# Reshaping a minibinder against a DUF937 domain-containing protein

The target was a DUF937 domain-containing protein from Micromonosporaceae, or possibly one domain of it. Its binding site was formed mainly by helices rich in leucine, isoleucine and valine, together with a proline-rich loop.

Target sequence: MDLNQIMKLAQDPQMQQLLKGLLGQISKGGGQPNLQGLVNQLQGAGMGDQVQSWVQQGPNQPVSGKQIQDALGTGALDQLASQAGMPPEKAADDLAEVLPVIVDKATPQGQLPTPAPPGTDIDGLLKQLLGGLSQPKS

Starting minibinder, 67 residues: SSPEEEAEKRRLERIMMGILMELMATIALIVIYMIKGGASDEEIQELAERAERLLDRFEEVLRRRDN

Modelled complex:
Amino acid sequence: MDLNQIMKLAQDPQMQQLLKGLLGQISKGGGQPNLQGLVNQLQGAGMGDQVQSWVQQGPNQPVSGKQIQDALGTGALDQLASQAGMPPEKAADDLAEVLPVIVDKATPQGQLPTPAPPGTDIDGLLKQLLGGLSQPKS
Amino acid sequence: SSPEEEAEKRRLERIMMGILMELMATIALIVIYMIKGGASDEEIQELAERAERLLDRFEEVLRRRDN
């Protein structure tokens, strides 16, 4: 999936609402430690190798919509799907397709940015990831 | 449509691509922190708020292109 295909997908109102729902769940201040809990559930559901492959050099190992559904649980997935106006299975399938591609495109060298100490370099890290996305054809 | 209208649509699409790349970088950083750790809950929440604003901007430019 290339940037033009991602651009077409981002114009889909259902995808826009799915992403808004996901980001809203992350940005809510009342859901601590929900972000780490979501990552732990994905890793604990046997997708640890798959999520690591997204940030490593080489081909992404795929995840299925069912694996996303099992990792998120029916409550969170149902809420996201309802907000997007789509069936939960489609929401899980769309997330399984999009998340690995976004991370892989942002890390073309296969190395994760080393996080700086808290409060120091988020803008620098974003600039580094944006540089990876902006690479010319190679 | 006129040449002027097509030029404006192409300009808005370039703006949309720029916003999309910033959005993807922001989402990727969130996922990287979720996998590797190293950010506070507040920092991840701020990144998610930034991503929400970027998505809102993308939708607004899209509406301008289509109108």

All structures and effects on binding described here came from computation, and none was measured experimentally.

In the starting model, the binder's first helix laid L20, M24, A28 and L29 against target residues including I6, I102, V103 and L129. Its second helix ran along the target from M7 to S27, with salt bridges to target K20 and, elsewhere, D123. Each variant was made from the current lead, the best design up to that point.

## G38V

The G38V variant was built from the starting design and was predicted to bind about equally well. Glycine in the binder's loop had only grazed target P115 and A116. Valine settled against P115, but this small nonpolar contact brought no clear benefit, and it was not kept.

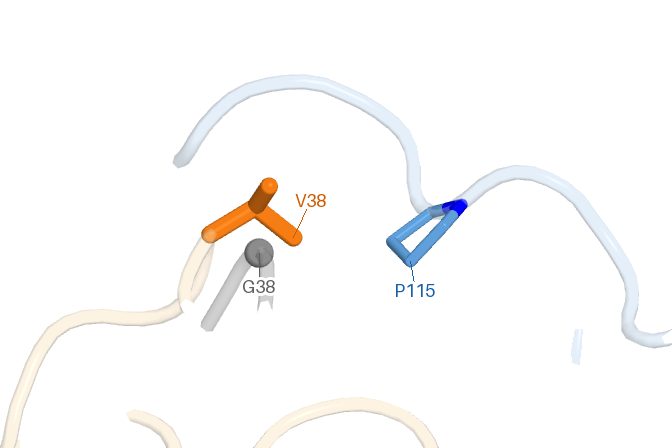
Binder G38V beside target P115, with the old side chain in gray, the new one in orange and target residues in blue. Dashes in these pictures mark polar contacts in a single prediction; the text counts only contacts that most of the models share.

## K36G

Swapping in K36G left predicted binding much as it was. Binder K36, near the end of the first helix, had rested on target L112, whereas glycine merely brushed P115. Binder M34 and I35 picked up contacts with target L38, L42 and Q43, perhaps offsetting the loss.

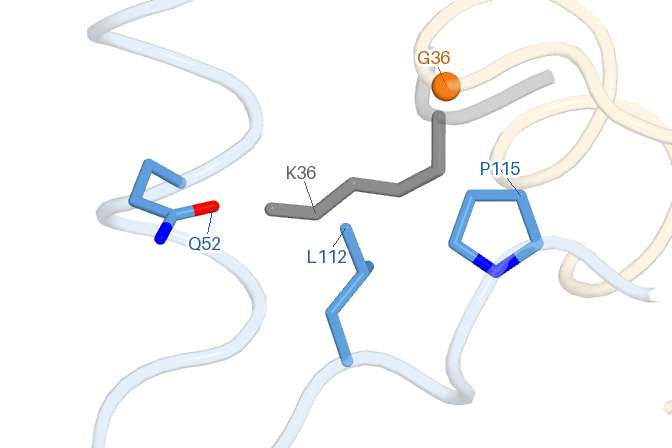
Binder K36G with target Q52, L112 and P115.

## D41E

D41E was predicted to leave complex formation essentially unaffected. The aspartate, early in the binder's second helix, had no consistent partner, and the longer glutamate scarcely reached target Q32. Binder I35 again gained contacts with target L42 and Q43, without evident benefit.

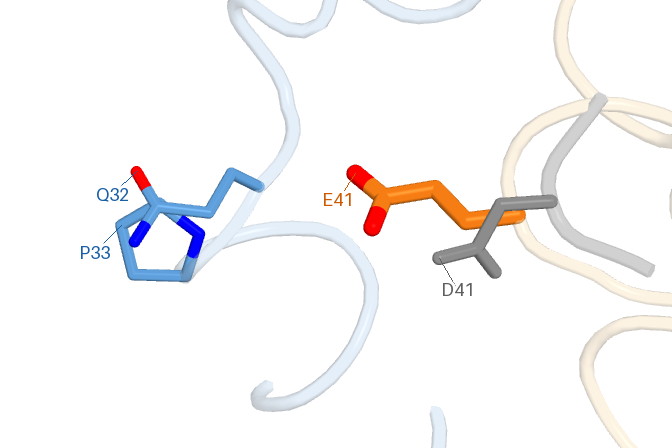
Binder D41E near target Q32 and P33.

## M17E and E59Q

The computed affinity of the M17E/E59Q variant came out about even with the current lead. Binder E17 leaned on target M7 as methionine had. Binder Q59 gave up the salt bridge to target K20 but hydrogen-bonded to Q16, plausibly a fair exchange. Neither substitution was retained.

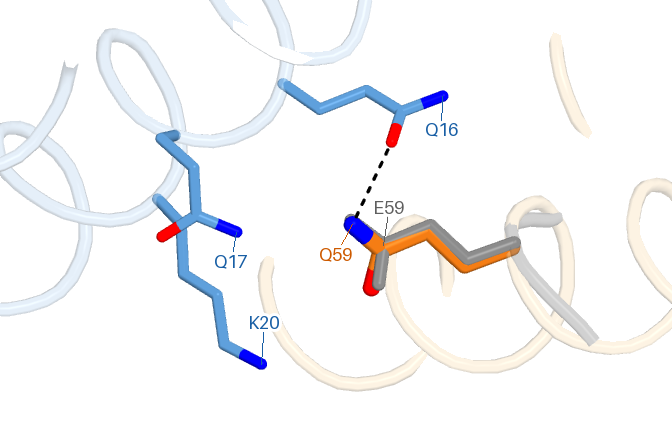
Binder E59Q with target Q16, Q17 and K20.

## E49Q and R50P

Frankly, E49Q with R50P looked like a large step backward in predicted binding. Binder R50 had formed a salt bridge with target D123 and lain against L126, while E49 hardly met target S27. The variant could not be placed reliably on the target. Proline, which lacks the backbone NH needed within a helix, was the likelier culprit, though it was not tested alone.

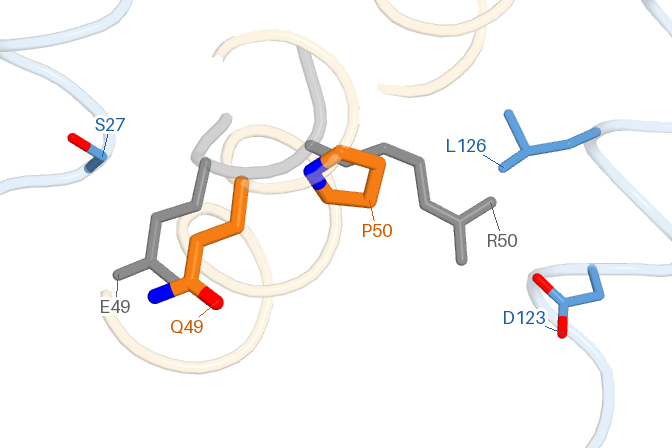
Binder R50P and E49Q, laid onto the earlier design's pose, with target S27, D123 and L126.

## K36F

All told, the K36F variant was predicted to bind more strongly, and it became the current lead. Phenylalanine kept lysine's contact with target L112 and also reached V51 and Q52. Binder M34 gained target L38, while A25 lost target L130. Since glycine here had cost nothing, lysine had probably contributed little at a spot where an aromatic ring could bridge the target's helix and loop.

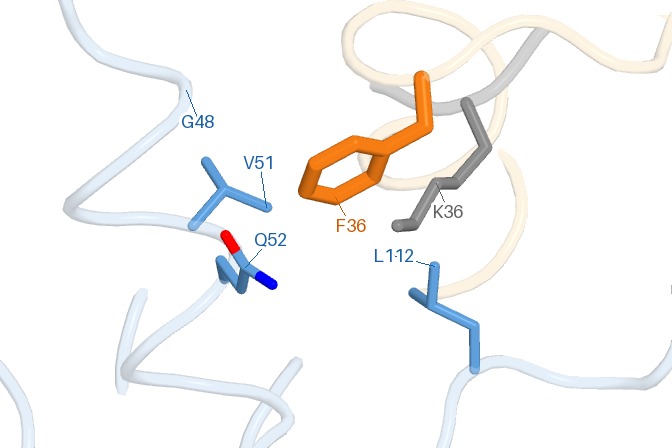
Binder K36F among target G48, V51, Q52 and L112.

## A28V and F58N

Built from the K36F lead, the A28V/F58N variant was by far the weaker binder in the prediction. Binder A28 had sat against target I102 and V103, and F58 had covered target M7, A10 and Q11; afterward, no dependable binding arrangement emerged. Branched valine may have crowded the former patch, or polar asparagine may have left the latter uncovered, but their effects could not be separated.

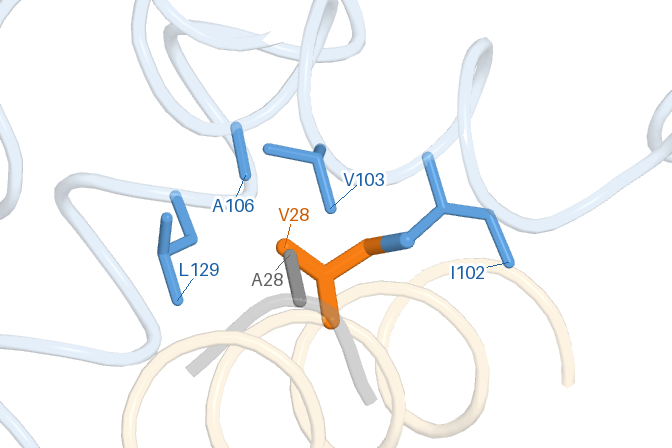
Binder A28V with target I102, V103, A106 and L129.

## L29M

With L29M swapped in, modelled binding ended up much like that of the current lead. Methionine in the binder's first helix preserved leucine's contacts with target L126 and L129 and added L125. This greasy surface apparently accepted either side chain, and leucine stayed.

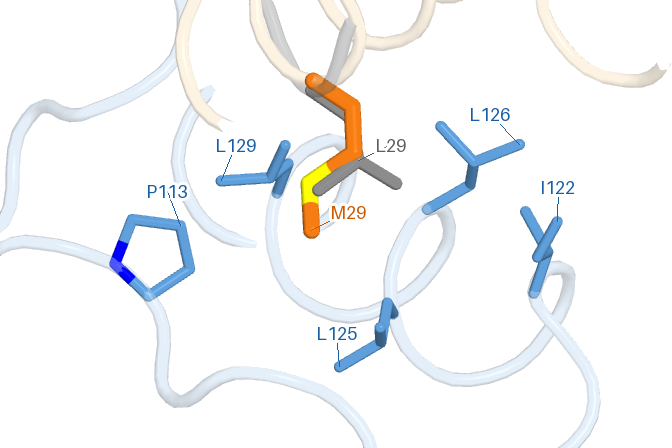
Binder L29M with target P113, I122, L125, L126 and L129.

## M21V

M21V likely made little difference to complex formation, according to the calculations. Both side chains met target L133, and binder E22 and A25 regained contact with target L130. Methionine's length seemed dispensable, but valine offered no advantage and was not adopted.

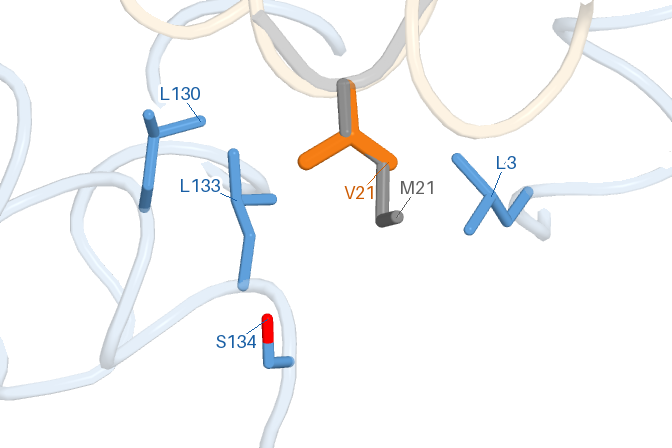
Binder M21V with target L3, L130, L133 and S134.

## I35V and R50K

Set against the current lead, the predicted affinity of the I35V/R50K variant came out ahead, and both substitutions were carried forward. Binder V35 still touched target V51 but lost isoleucine's contact with L42 and the backbone hydrogen bond to Q43. Binder K50 stayed on target L126 without arginine's salt bridge to D123. These losses did not explain the gain, and neither substitution could be credited alone.

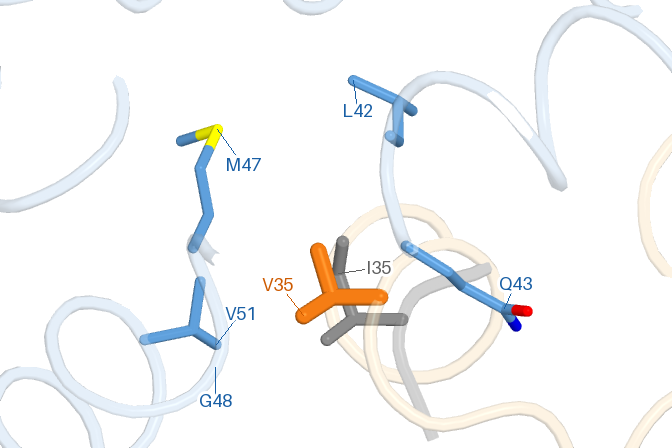
Binder I35V with target L42, Q43, M47, G48 and V51.

## M16F and F36I

The M16F/F36I variant looked like a major setback for computed binding. Binder F16 retained methionine's contact with target M7 but not Q11, and binder F58 lost M7 as well. Binder I36 still met target V51, Q52 and L112, but missed G48, which the ring had reached in the current lead. Crowding near M7 or poorer filling near G48 could have been responsible.

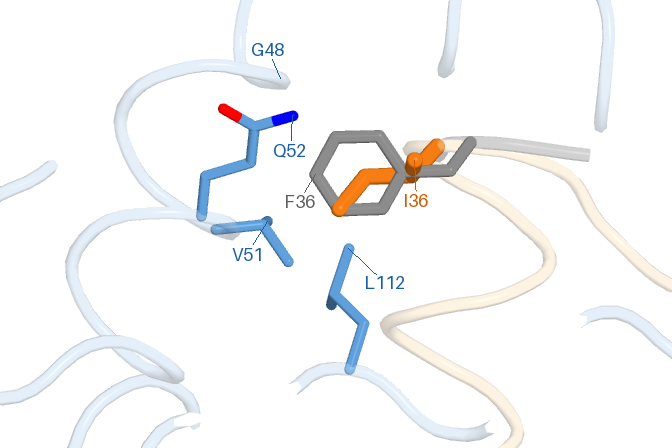
Binder F36I among target G48, V51, Q52 and L112.

## I44T

On balance, the I44T variant was expected to bind more weakly and was dropped. Both side chains, on the binder's second helix, contacted target L35. Threonine presumably offered that leucine less nonpolar surface and an ill-suited hydroxyl, and new contacts from binder A25 and A28 did not compensate.

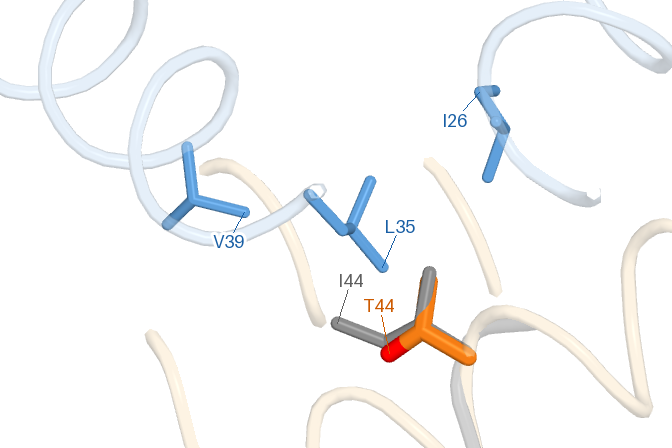
Binder I44T with target I26, L35 and V39.

## A28W

The A28W variant, made from the same lead, was predicted to be a much weaker binder. Alanine had rested on target V103, while tryptophan also spread across V55, A106, T107, L112, P113 and L129. However, binder V31, I32 and M34 lost target V51, V55 and L38, respectively. The bulky indole probably wedged apart surfaces that had fitted closely, so touching more residues did not mean fitting better.

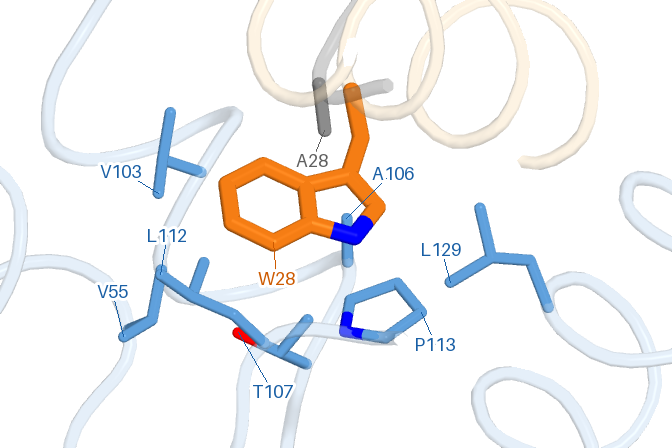
Binder A28W with target V55, V103, A106, T107, L112, P113 and L129.

## A48F

Swapping in A48F gave a weaker binder in the model. Binder A48 had nestled against target I26 and S27, and phenylalanine added L23. Binder E52 gained a salt bridge to target K28, but M34 lost target I26 and L55 lost target Q16. Here too, extra bulk seemed to disturb the surrounding fit, and alanine remained.

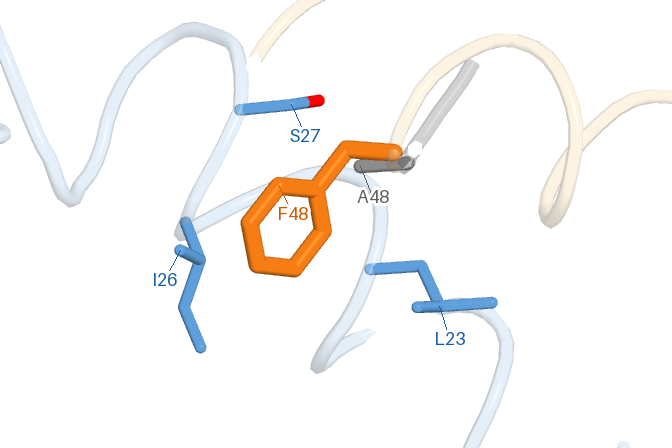
Binder A48F with target L23, I26 and S27.

## V35S and G38L

Together, V35S and G38L were predicted to leave complex formation about the same. Binder S35 kept valine's contact with target V51, and binder L38 lay against target P115, which glycine had only skimmed. The salt bridge from binder K50 to target D123 appeared while other contacts, including binder I44 with target L35, disappeared. Gains and losses may have cancelled, and the lead stood.

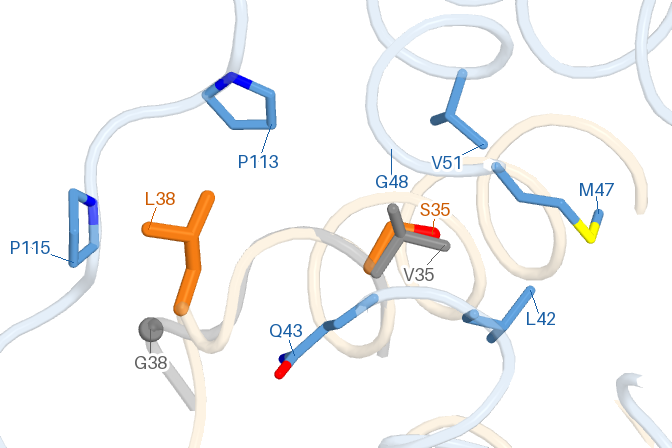
Binder V35S and G38L with target L42, Q43, M47, G48, V51, P113 and P115.

## V35S

The modelled affinity of V35S alone also came out level with the current lead. Serine met target V51 just as valine had, while neighbouring binder F36 exchanged target G48 for T114. The position apparently tolerated a small polar side chain, suggesting that G38L had not been masking a penalty.

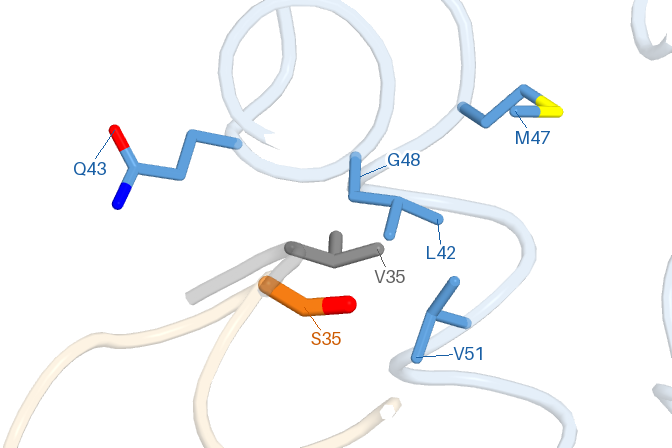
Binder V35S with target L42, Q43, M47, G48 and V51.

## E43V

E43V looked like a clear improvement in predicted binding, and this variant became the current lead. Binder E43 had lain against target I122, whereas valine contacted A116 in the target's proline-rich loop. Binder Y33 now met target P113 and hydrogen-bonded to the T114 backbone, although some contacts were lost, including binder I32 with target L112. Replacing a charge with a compact nonpolar group may have let the loop settle against the binder.

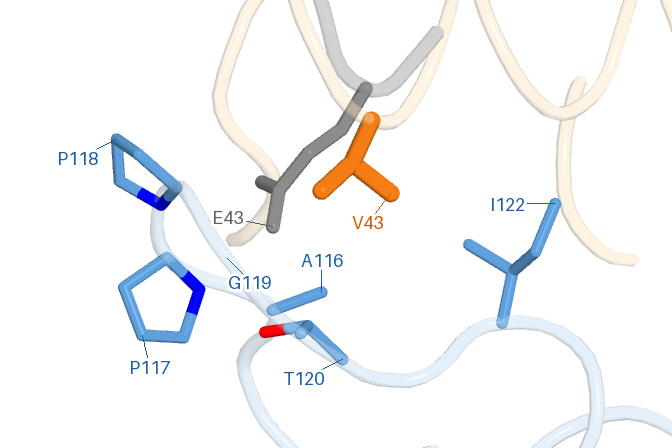
Binder E43V with target A116, P117, P118, G119, T120 and I122.

## E46R

All told, the E46R variant was computed to bind about as well as the new lead. Glutamate had made only glancing contact with target T120 and I122. Arginine lay along I122 and hydrogen-bonded to the T120 backbone, while binder E42 bonded to the backbone of target G119. Competition from water may have left these bonds worth little, and E46 was kept.

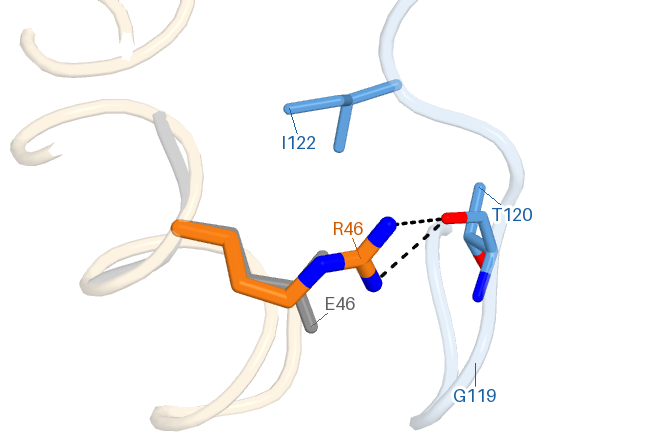
Binder E46R with target G119, T120 and I122.

## V35I

The V35I variant, which restored the original residue to the current lead, was predicted to be neither clearly stronger nor weaker. Isoleucine reached target L42 as well as V51, and binder M34 recovered a backbone hydrogen bond to target Q43. Valine stayed. This indifference hinted that R50K had mattered more in the earlier pair, though the background had since changed and R50K was never tried alone.

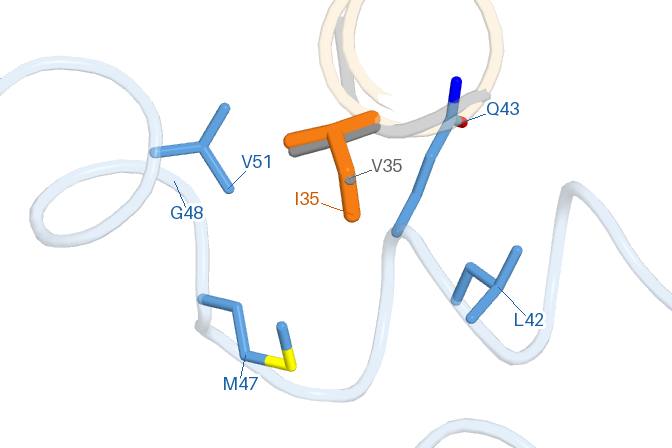
Binder V35I with target L42, Q43, M47, G48 and V51.

## The final design and what the target wanted

The best design carried I35V, K36F, E43V and R50K. It was predicted to bind far better than the starting design, with a confidently modelled interface.

Final sequence: SSPEEEAEKRRLERIMMGILMELMATIALIVIYMVFGGASDEVIQELAEKAERLLDRFEEVLRRRDN

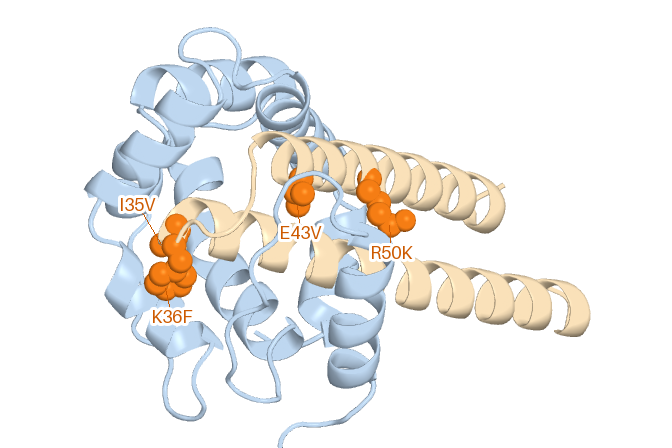
The whole final complex, with the target in pale blue, the binder in pale orange and side chains that differ from the start as orange spheres.

The predictions favored a closely fitting hydrophobic face. The binder's first helix, from M16 to F36, covered target residues including M7, V51, I102, V103 and L129. On its second helix, I44, A48, L55 and F58 extended that face, with salt bridges from D56 and E59 to target K20 and, in the final model, from K50 to target D123.

The clearest predicted preferences were for phenylalanine at binder position 36, spanning target V51, Q52 and L112, and valine at position 43, beside the target's loop. The models also favored keeping small alanines at binder positions 28 and 48 and a nonpolar side chain at 44. Lysine at 50 was supported only as part of a pair, while positions 21, 29, 35, 38 and 41 tolerated the alternatives tried.

The predictions argued against aromatic bulk at binder positions 28 and 48 and threonine at 44. Less certainly, because each came with another substitution, they also warned against proline within the second helix, valine at 28, phenylalanine at 16 and loss of the rings at 36 or 58. Added contacts at the edges often changed little, and those gained at the expense of neighbouring packing went with weaker predicted binding.